Researcher: A histidine on one of the target's helices sits among the side chains of our binder, a nanobody. The target is a streptococcal glycosyltransferase, possibly just one domain of it.

Target sequence: MKVNILMSTYNGQQFLAEQIRSIQDQSYTDWTLFIRDDGSSDNTKEILKDFEHQDSRIHLIDSDKSDNLGVIKSFHKLVNHHRADYYFFSDQDDVWLPNKLELSLKEAQNYLADLPLMVYM

Starting nanobody: QVQLQESGGGLVQAGGSLRLSCAASGTDFIIISSGWYRQAPGKERELVASITNGGITDYADSVKGRFTISRDNAKNTVYLQMNSLKPEDTAVYYCAVLVRYRGLPTLFKVYWGQGTQVTVSS

Predicted structure:
């Protein structure tokens, strides 16, 4: 299963690296992280460029929008080029437990499998 | 699962108008965001317009001032009003929705419609 993770950043230099590392440390590894910066004035953009260079699963995307829903708007521009089975949204400062993706995907597979089966039976 | 039904396409003369509809059906979901896309023969599919659950809209430069995206939350339907149509607007138009299932609060899925043809004659 392919997972896309969407993150917005704004002046997150203090917490951002820890957040991205928590995504890199996930037990589930078949993910891509797309990050939109909302016009940071601190060291956030340089931190993001370093991660993009170091990890091929991390991509910076256009940051022309500066609202809380900017990542969701950016999703529509990405959907043609980056197919995924599931989407997650990540804050820049809410560290993920190592099994977050694994457990969330198991829950989703069970829920959706039961839902279609119940409808057709 | 969510199913999408597009409608409202057809043949129209340049300068004319069409209104596209995309109705979502299924169980236990919330639409977070919707988009209209188009694909002309031999071209990549492109985003035309998008609208969030909160009503924030975005448009491709080529359609600004001519197209209006809107939605009816009670009907789970998104609309694209297309005015002042040009031959260059000829394409198959697709809706796509980003949904959250009530039973899966941390995950989202994308669903696509089957497409509706819009043909603008000169």
């Amino acid at each position: 299963m392919k997972v896309n993770i969407l993150m917005s950043t704004y002046n997150g230099q203090q917490f951002l690296a820890e957040q991205i590392r928590s995504i890199q440390d996930q037990s589930y590894t078949d993910w891509t992280l797309f990050i939109r910066d909302d016009g940071s004035s601190d060291n956030t953009k340089e931190i993001l460029k370093d991660f993009e260079h170091q990890d091929s699963r991390i991509h910076l995307i256009d940051s022309d929008k500066s609202d809380n829903l900017g990542v969701i708007k950016s999703f529509h521009k990405l959907v043609n080029h980056h197919r995924a089975d599931y989407y997650f949204f990540s804050d820049q400062d809410d560290v993920w437990l190592p099994n977050k993706l694994e457990l969330s995907l198991k829950e989703a597979q069970n829920y959706l499998a039961d839902l279609p089966l119940m409808v057709y039976m | 699962q969510v199913q999408l039904q597009e409608s409202g396409g057809g043949l129209v003369q340049a300068g004319g108008s069409l209104r596209l509809s995309c109705a979502a059906s299924g169980t236990d979901f919330i639409i977070i965001s919707s988009g209209w896309y188009r694909q002309a023969p031999g071209k990549e599919r492109e985003l035309v317009a998008s609208i969030t659950n909160g009503g924030i809209t975005d448009y491709a430069d080529s359609v600004k001032g001519r197209f209006t995206i809107s939605r009816d939350n009670a009907k789970n339907t998104v609309y694209l009003q297309m005015n002042s149509l040009k031959p260059e607007d000829t394409a198959v138009y697709y809706c796509a929705v980003l949904v959250r299932y009530r039973g899966l609060p941390t995950l989202f899925k994308v669903y696509w419609g089957q497409g509706t043809q819009v043909t603008v004659s000169s």

How do the two meet?

Modeller: Every structure and binding effect here is a computer prediction, not a measurement. Numbering runs sequentially along each chain, with no antibody scheme. That histidine is the target's His76, which hydrogen-bonds to the binder's Ser33 and Tyr37 and rests against its Leu47 and Ser50. CDR3 covers a largely hydrophobic surface running from the target's Phe75 and Val79, across its Tyr86 to Phe89 strand, to its Tyr111 and Leu112. Each step is compared with the reference, the best design so far.

Researcher: Does Y101T compromise recognition of the target?

Modeller: Yes, predicted recognition is severely compromised. The binder's Tyr101, in CDR3, lies against the target's Tyr111 and Leu112, whereas the threonine variant cannot be placed on the target with confidence. A short, branched side chain probably cannot cover the surface that the ring does. Tyrosine stays.

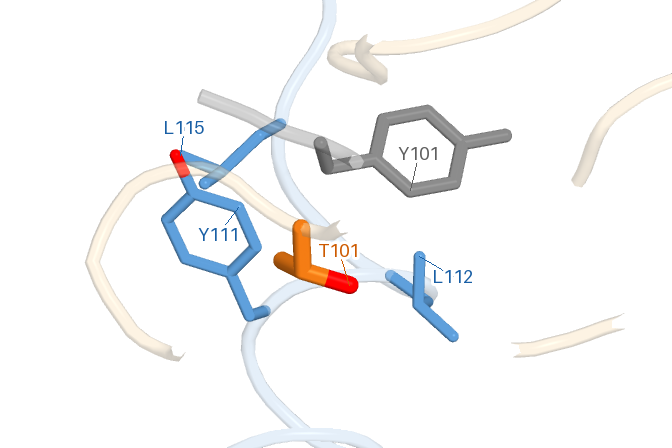
Y101T beside the target's Tyr111, Leu112 and Leu115, with the old side chain gray, the new one orange and target residues blue. In every panel, a dashed line is a polar contact in that particular model; a bond that most other predictions lack is treated as absent in the text.

Researcher: Any binding benefit from I56Y?

Modeller: No predicted benefit, and no harm. Ile56 in CDR2 touches the target's Leu69, and tyrosine does the same, while the binder's Leu104 loses touch with the target's Leu112. The larger ring finds no new partner, so the starting design remains the reference.

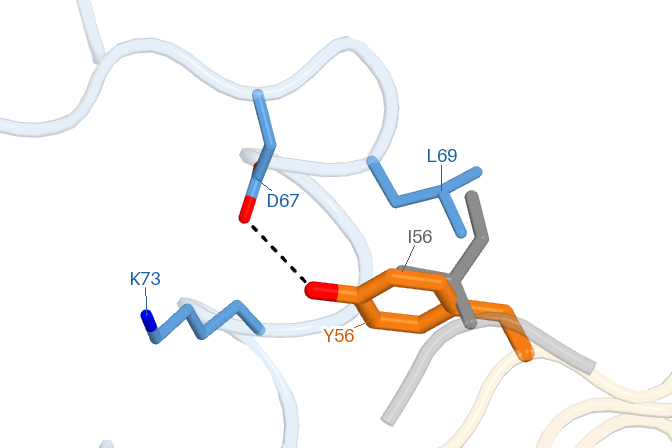
I56Y with the target's Asp67, Leu69 and Lys73.

Researcher: Summarise the binding consequence of the I56L variant.

Modeller: Essentially unaltered binding, as modelled. Leucine also meets the target's Leu69. All the residues tried here offer that loop a nonpolar surface, and its exact shape seems to matter little. Ile56 stays.

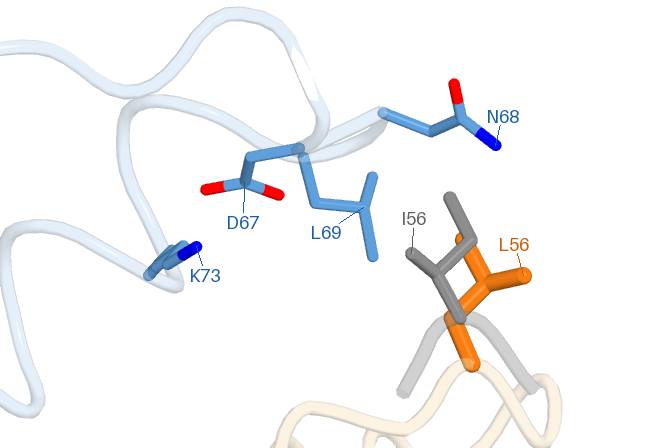
I56L with the target's Asp67, Asn68, Leu69 and Lys73.

Researcher: Would you expect T106D to help this binder engage the target?

Modeller: Yes, it should help. Thr106 in CDR3 only grazes the target's Tyr87, Phe88 and Ser104. Aspartate is just as peripheral, but brushes the target's Lys100 in place of Ser104, and the binder's Leu107 also comes away from that serine. Attraction between the carboxylate and the lysine may contribute, though no salt bridge appears, so the explanation is tentative. The reference now carries T106D.

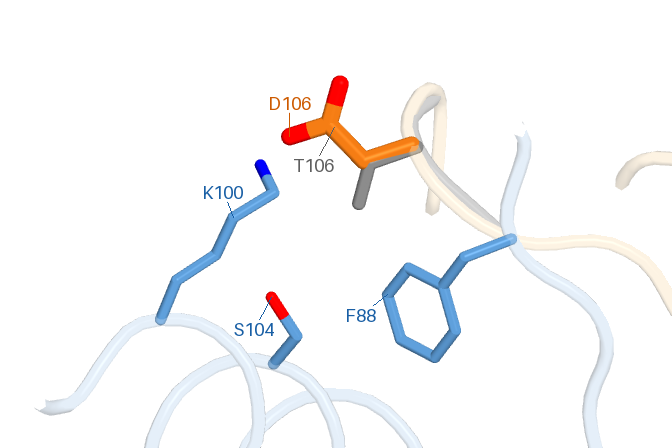
T106D with the target's Phe88, Lys100 and Ser104.

Researcher: Does Y101R compromise recognition?

Modeller: Yes, the prediction is far worse. In this reference, the binder's Tyr101 nestles against the target's Tyr111, Leu112 and Leu115. Arginine gives those up for a salt bridge with the target's Asp114. The binder's Asp28 also loses a hydrogen bond to the target's Tyr111, and its Lys109 leaves the target's Leu112, although its Leu107 regains the serine contact. An exposed ion pair apparently cannot repay the lost hydrophobic packing, and the change is dropped.

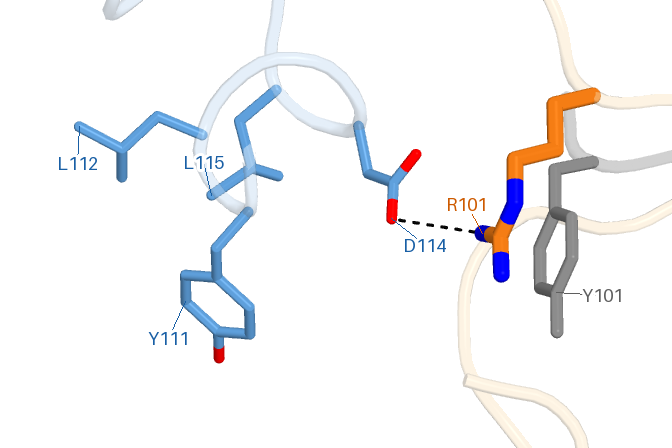
Y101R with the target's Tyr111, Leu112, Asp114 and Leu115.

Researcher: Is there any benefit from D28Y?

Modeller: Neither benefit nor harm is predicted. Asp28 in CDR1 hydrogen-bonds to the target's Tyr111, while tyrosine leans on the target's Leu115 and Pro116 instead. It looks like an even trade of a polar contact for nonpolar ones, and Asp28 is kept.

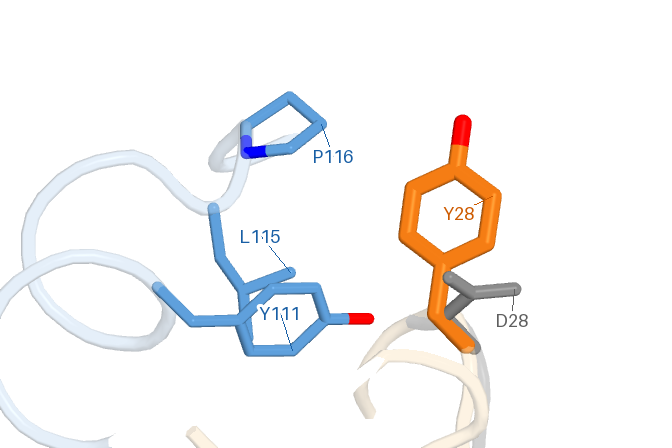
D28Y with the target's Tyr111, Leu115 and Pro116.

Researcher: What is the binding consequence of D58M?

Modeller: Reduced binding is predicted. Asp58 in CDR2 touches the target's Leu69 and Lys73 and forms a salt bridge with the lysine. Methionine still lies along Lys73, but loses both the charge pairing and the Leu69 contact. This spot seems better served by an acid than by a flexible hydrophobic chain, so aspartate stays.

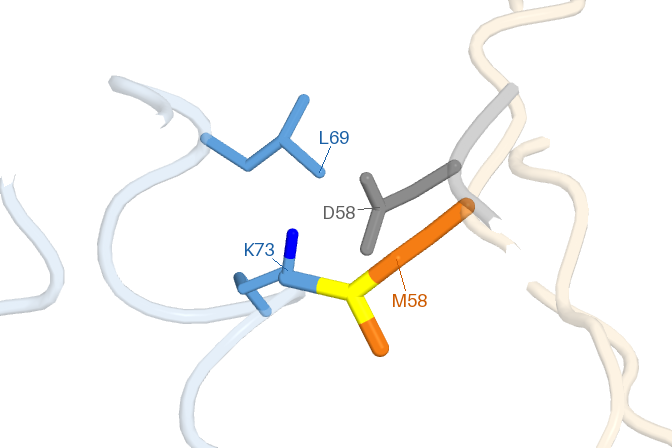
D58M with the target's Leu69 and Lys73.

Researcher: Would you expect R102W to help engagement?

Modeller: No, predicted engagement seems unaffected. Arginine and tryptophan at this CDR3 position both merely skim the target's Tyr111. Elsewhere, the binder's Asp28 swaps its hydrogen bond for contact with the target's Leu115, and its Leu107 leaves the target's Ala108. A big ring presumably offers little when it has so little to lie against. The reference is unchanged.

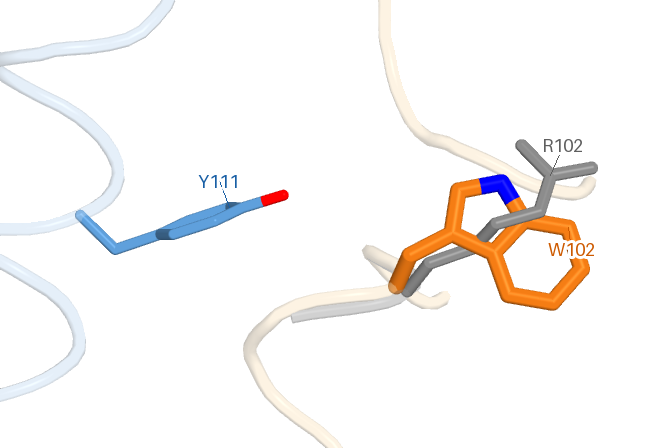
R102W with the target's Tyr111.

Researcher: Does G35K compromise recognition of the target?

Modeller: Yes, the predicted loss is large. Gly35, at the end of CDR1, sits just within reach of the target's His76. With lysine there, no reliable arrangement of the complex emerges. My inference is that glycine leaves room for the histidine and its helix, and a long, charged side chain would crowd them. Glycine stays.

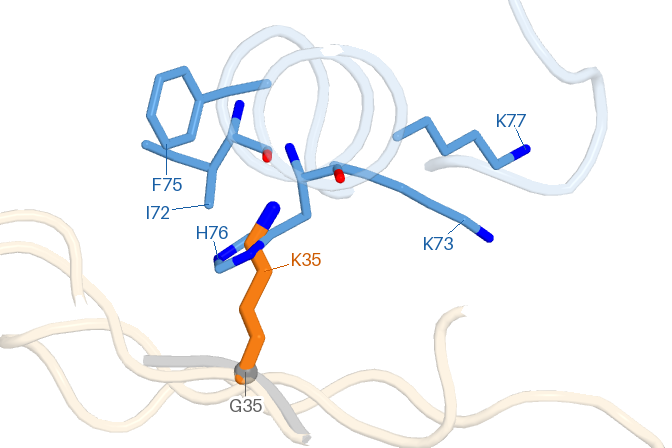
G35K laid onto the earlier design's pose, with the target's Ile72, Lys73, Phe75, His76 and Lys77.

Researcher: Any binding benefit from S34G?

Modeller: None is predicted, but no penalty either. The binder's Ser34, also in CDR1, has only a glancing contact with the target's His76, as does glycine. The hydroxyl appears to add little to the interface, and the reference keeps its serine.

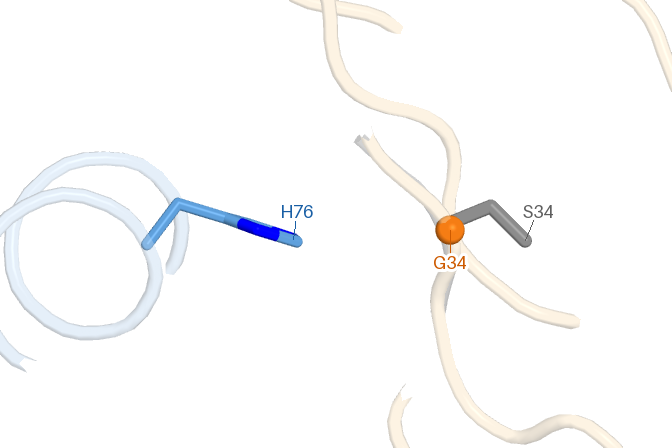
S34G with the target's His76.

Researcher: Summarise what L104V does to binding.

Modeller: Binding is reduced in the prediction. The binder's Leu104 in CDR3 rests on the target's Glu107, Ala108 and Tyr111. Valine keeps these partners, but the binder's Lys109 loses its packing against the target's Tyr86 and Leu112. The shorter side chain may seat the loop differently, with effects beyond its own position. Leucine is retained.

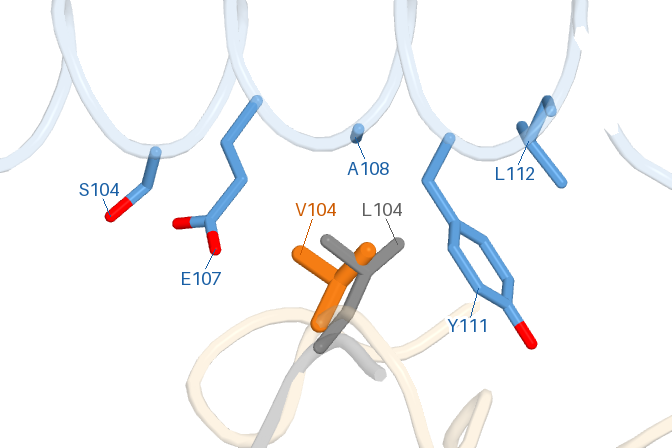
L104V with the target's Ser104, Glu107, Ala108, Tyr111 and Leu112.

Researcher: Would you expect V110F to help the binder engage?

Modeller: Yes, it is expected to help. Val110 in CDR3 sits against the target's Phe75, Val79 and Tyr87. Phenylalanine keeps all of these and also reaches the target's His76, probably filling this aromatic-lined space more completely. The gain comes despite the binder's Trp112 leaving the target's Val79 and its Lys109 leaving the target's Leu112. The reference becomes T106D/V110F.

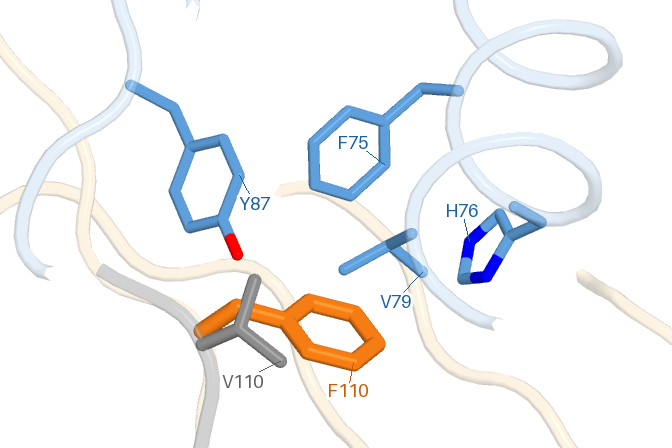
V110F with the target's Phe75, His76, Val79 and Tyr87.

Researcher: Does G103A compromise recognition?

Modeller: No, modelled recognition is unaffected. Gly103 in CDR3 hardly reaches the target's Tyr111, whereas alanine's methyl group settles against it, and the binder's Trp112 picks up the target's Arg83. These added contacts bring no clear gain, so glycine stays.

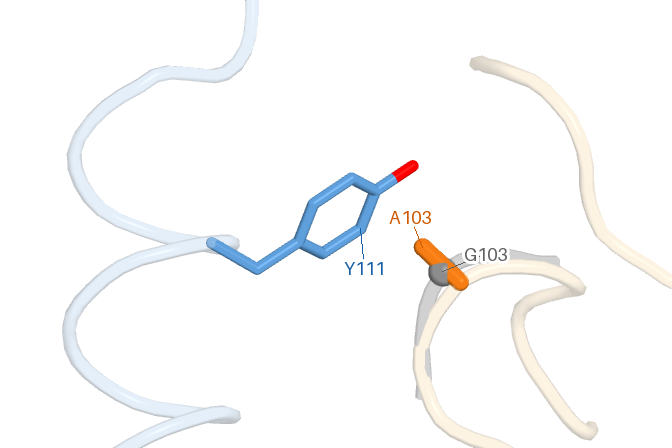
G103A with the target's Tyr111.

Researcher: Any benefit from Y101R on the present reference?

Modeller: None. It is a predicted liability, though a milder one than before. This time arginine keeps contact with the target's Tyr111, but loses the tyrosine's hold on Leu112 and Leu115 and makes no salt bridge. The binder's Leu104 also leaves the target's Tyr111. New contacts from the binder's Asp106, Leu107 and Trp112, to the target's Lys100, Leu105 and Arg83 respectively, do not compensate. Every replacement tried suggests that this patch prefers a broad ring, and Tyr101 stays.

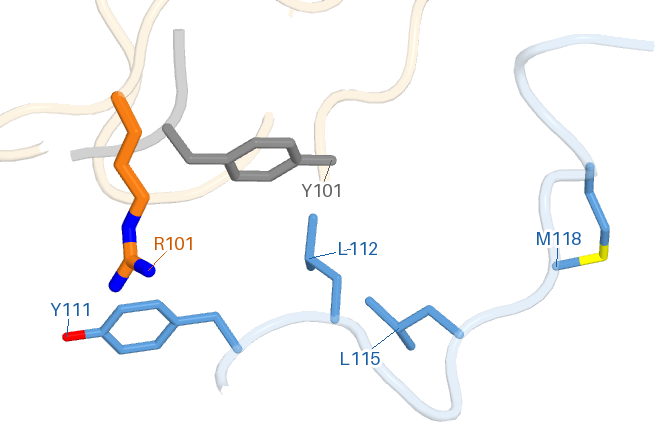
Y101R with the target's Tyr111, Leu112, Leu115 and Met118.

Researcher: Summarise the binding consequence of K109L.

Modeller: Enhanced binding is predicted. Lys109 in CDR3 hydrogen-bonds to the backbone of the target's Asp85 and lies on its Tyr86. Leucine gives up the hydrogen bond and keeps the tyrosine contact. No new partner explains the gain, but a nonpolar side chain may suit that ring better, since it avoids the cost of partly stripping water from a charge. The reference becomes T106D/K109L/V110F.

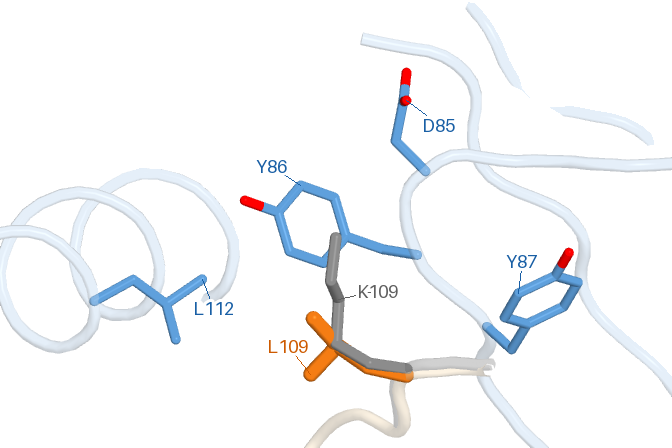
K109L with the target's Asp85, Tyr86, Tyr87 and Leu112.

Researcher: Would you expect L107M to help engagement?

Modeller: No, engagement looks unaffected in the prediction. The binder's Leu107 in CDR3 fits between the target's strand and helix, touching Tyr86, Phe88, Ser104 and Ala108. Methionine meets the same residues, so either hydrophobic chain seems adequate. Leucine stays.

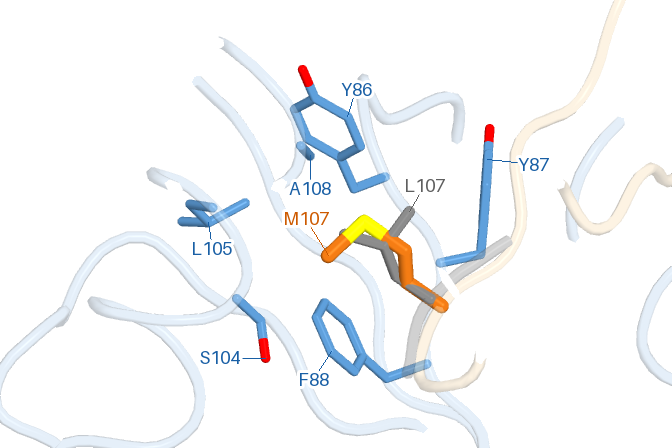
L107M with the target's Tyr86, Tyr87, Phe88, Ser104, Leu105 and Ala108.

Researcher: Which design comes out best overall?

Modeller: T106D/K109L/V110F, with all its changes in CDR3. It is predicted to bind far better than the starting design, and its interface is modelled with confidence.

Final nanobody: QVQLQESGGGLVQAGGSLRLSCAASGTDFIIISSGWYRQAPGKERELVASITNGGITDYADSVKGRFTISRDNAKNTVYLQMNSLKPEDTAVYYCAVLVRYRGLPDLFLFYWGQGTQVTVSS

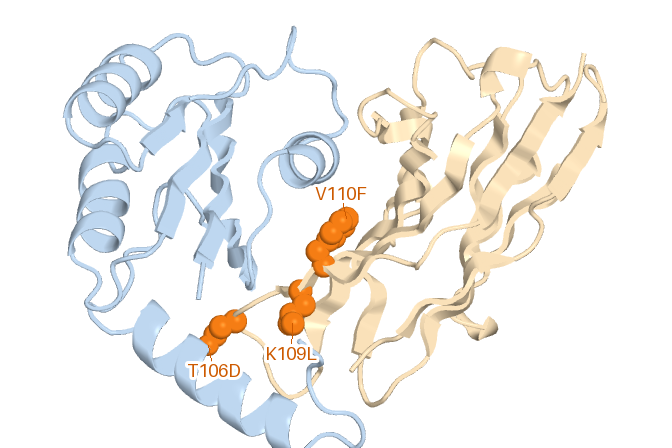
The whole final complex, with the target pale blue, the binder pale orange and the side chains that differ from the start as orange spheres.

Researcher: So what does this target want from a binder?

Modeller: The predictions favor broad hydrophobic coverage from CDR3. That means phenylalanine over valine at binder position 110, facing the target's Phe75, His76, Val79 and Tyr87, and leucine over lysine at 109, facing its Tyr86. It also means tyrosine at binder position 101 and leucine at 104 against the helix bearing the target's Tyr111, with leucine or methionine at 107. The binder's Leu98 and Phe108 both touch the target's Phe89, and Phe108 pairs backbone to backbone with the target's Tyr87, though neither was varied.

Around that core, the modelled interface keeps hydrogen bonds from the binder's Ser33 and Tyr37 to the target's His76, and from its Arg45 to the target's Asn80, also untested. Aspartate is favored at binder position 58, opposite the target's Lys73, and at 106, near its Lys100, even though the target's like-charged Glu107 is close by. Binder positions 28, 34, 56, 102 and 103 tolerate the changes tried without gaining from them. The predictions argue against a small or positively charged residue at 101, a shorter one at 104, removing the acid at 58, and putting a long, charged side chain in place of Gly35.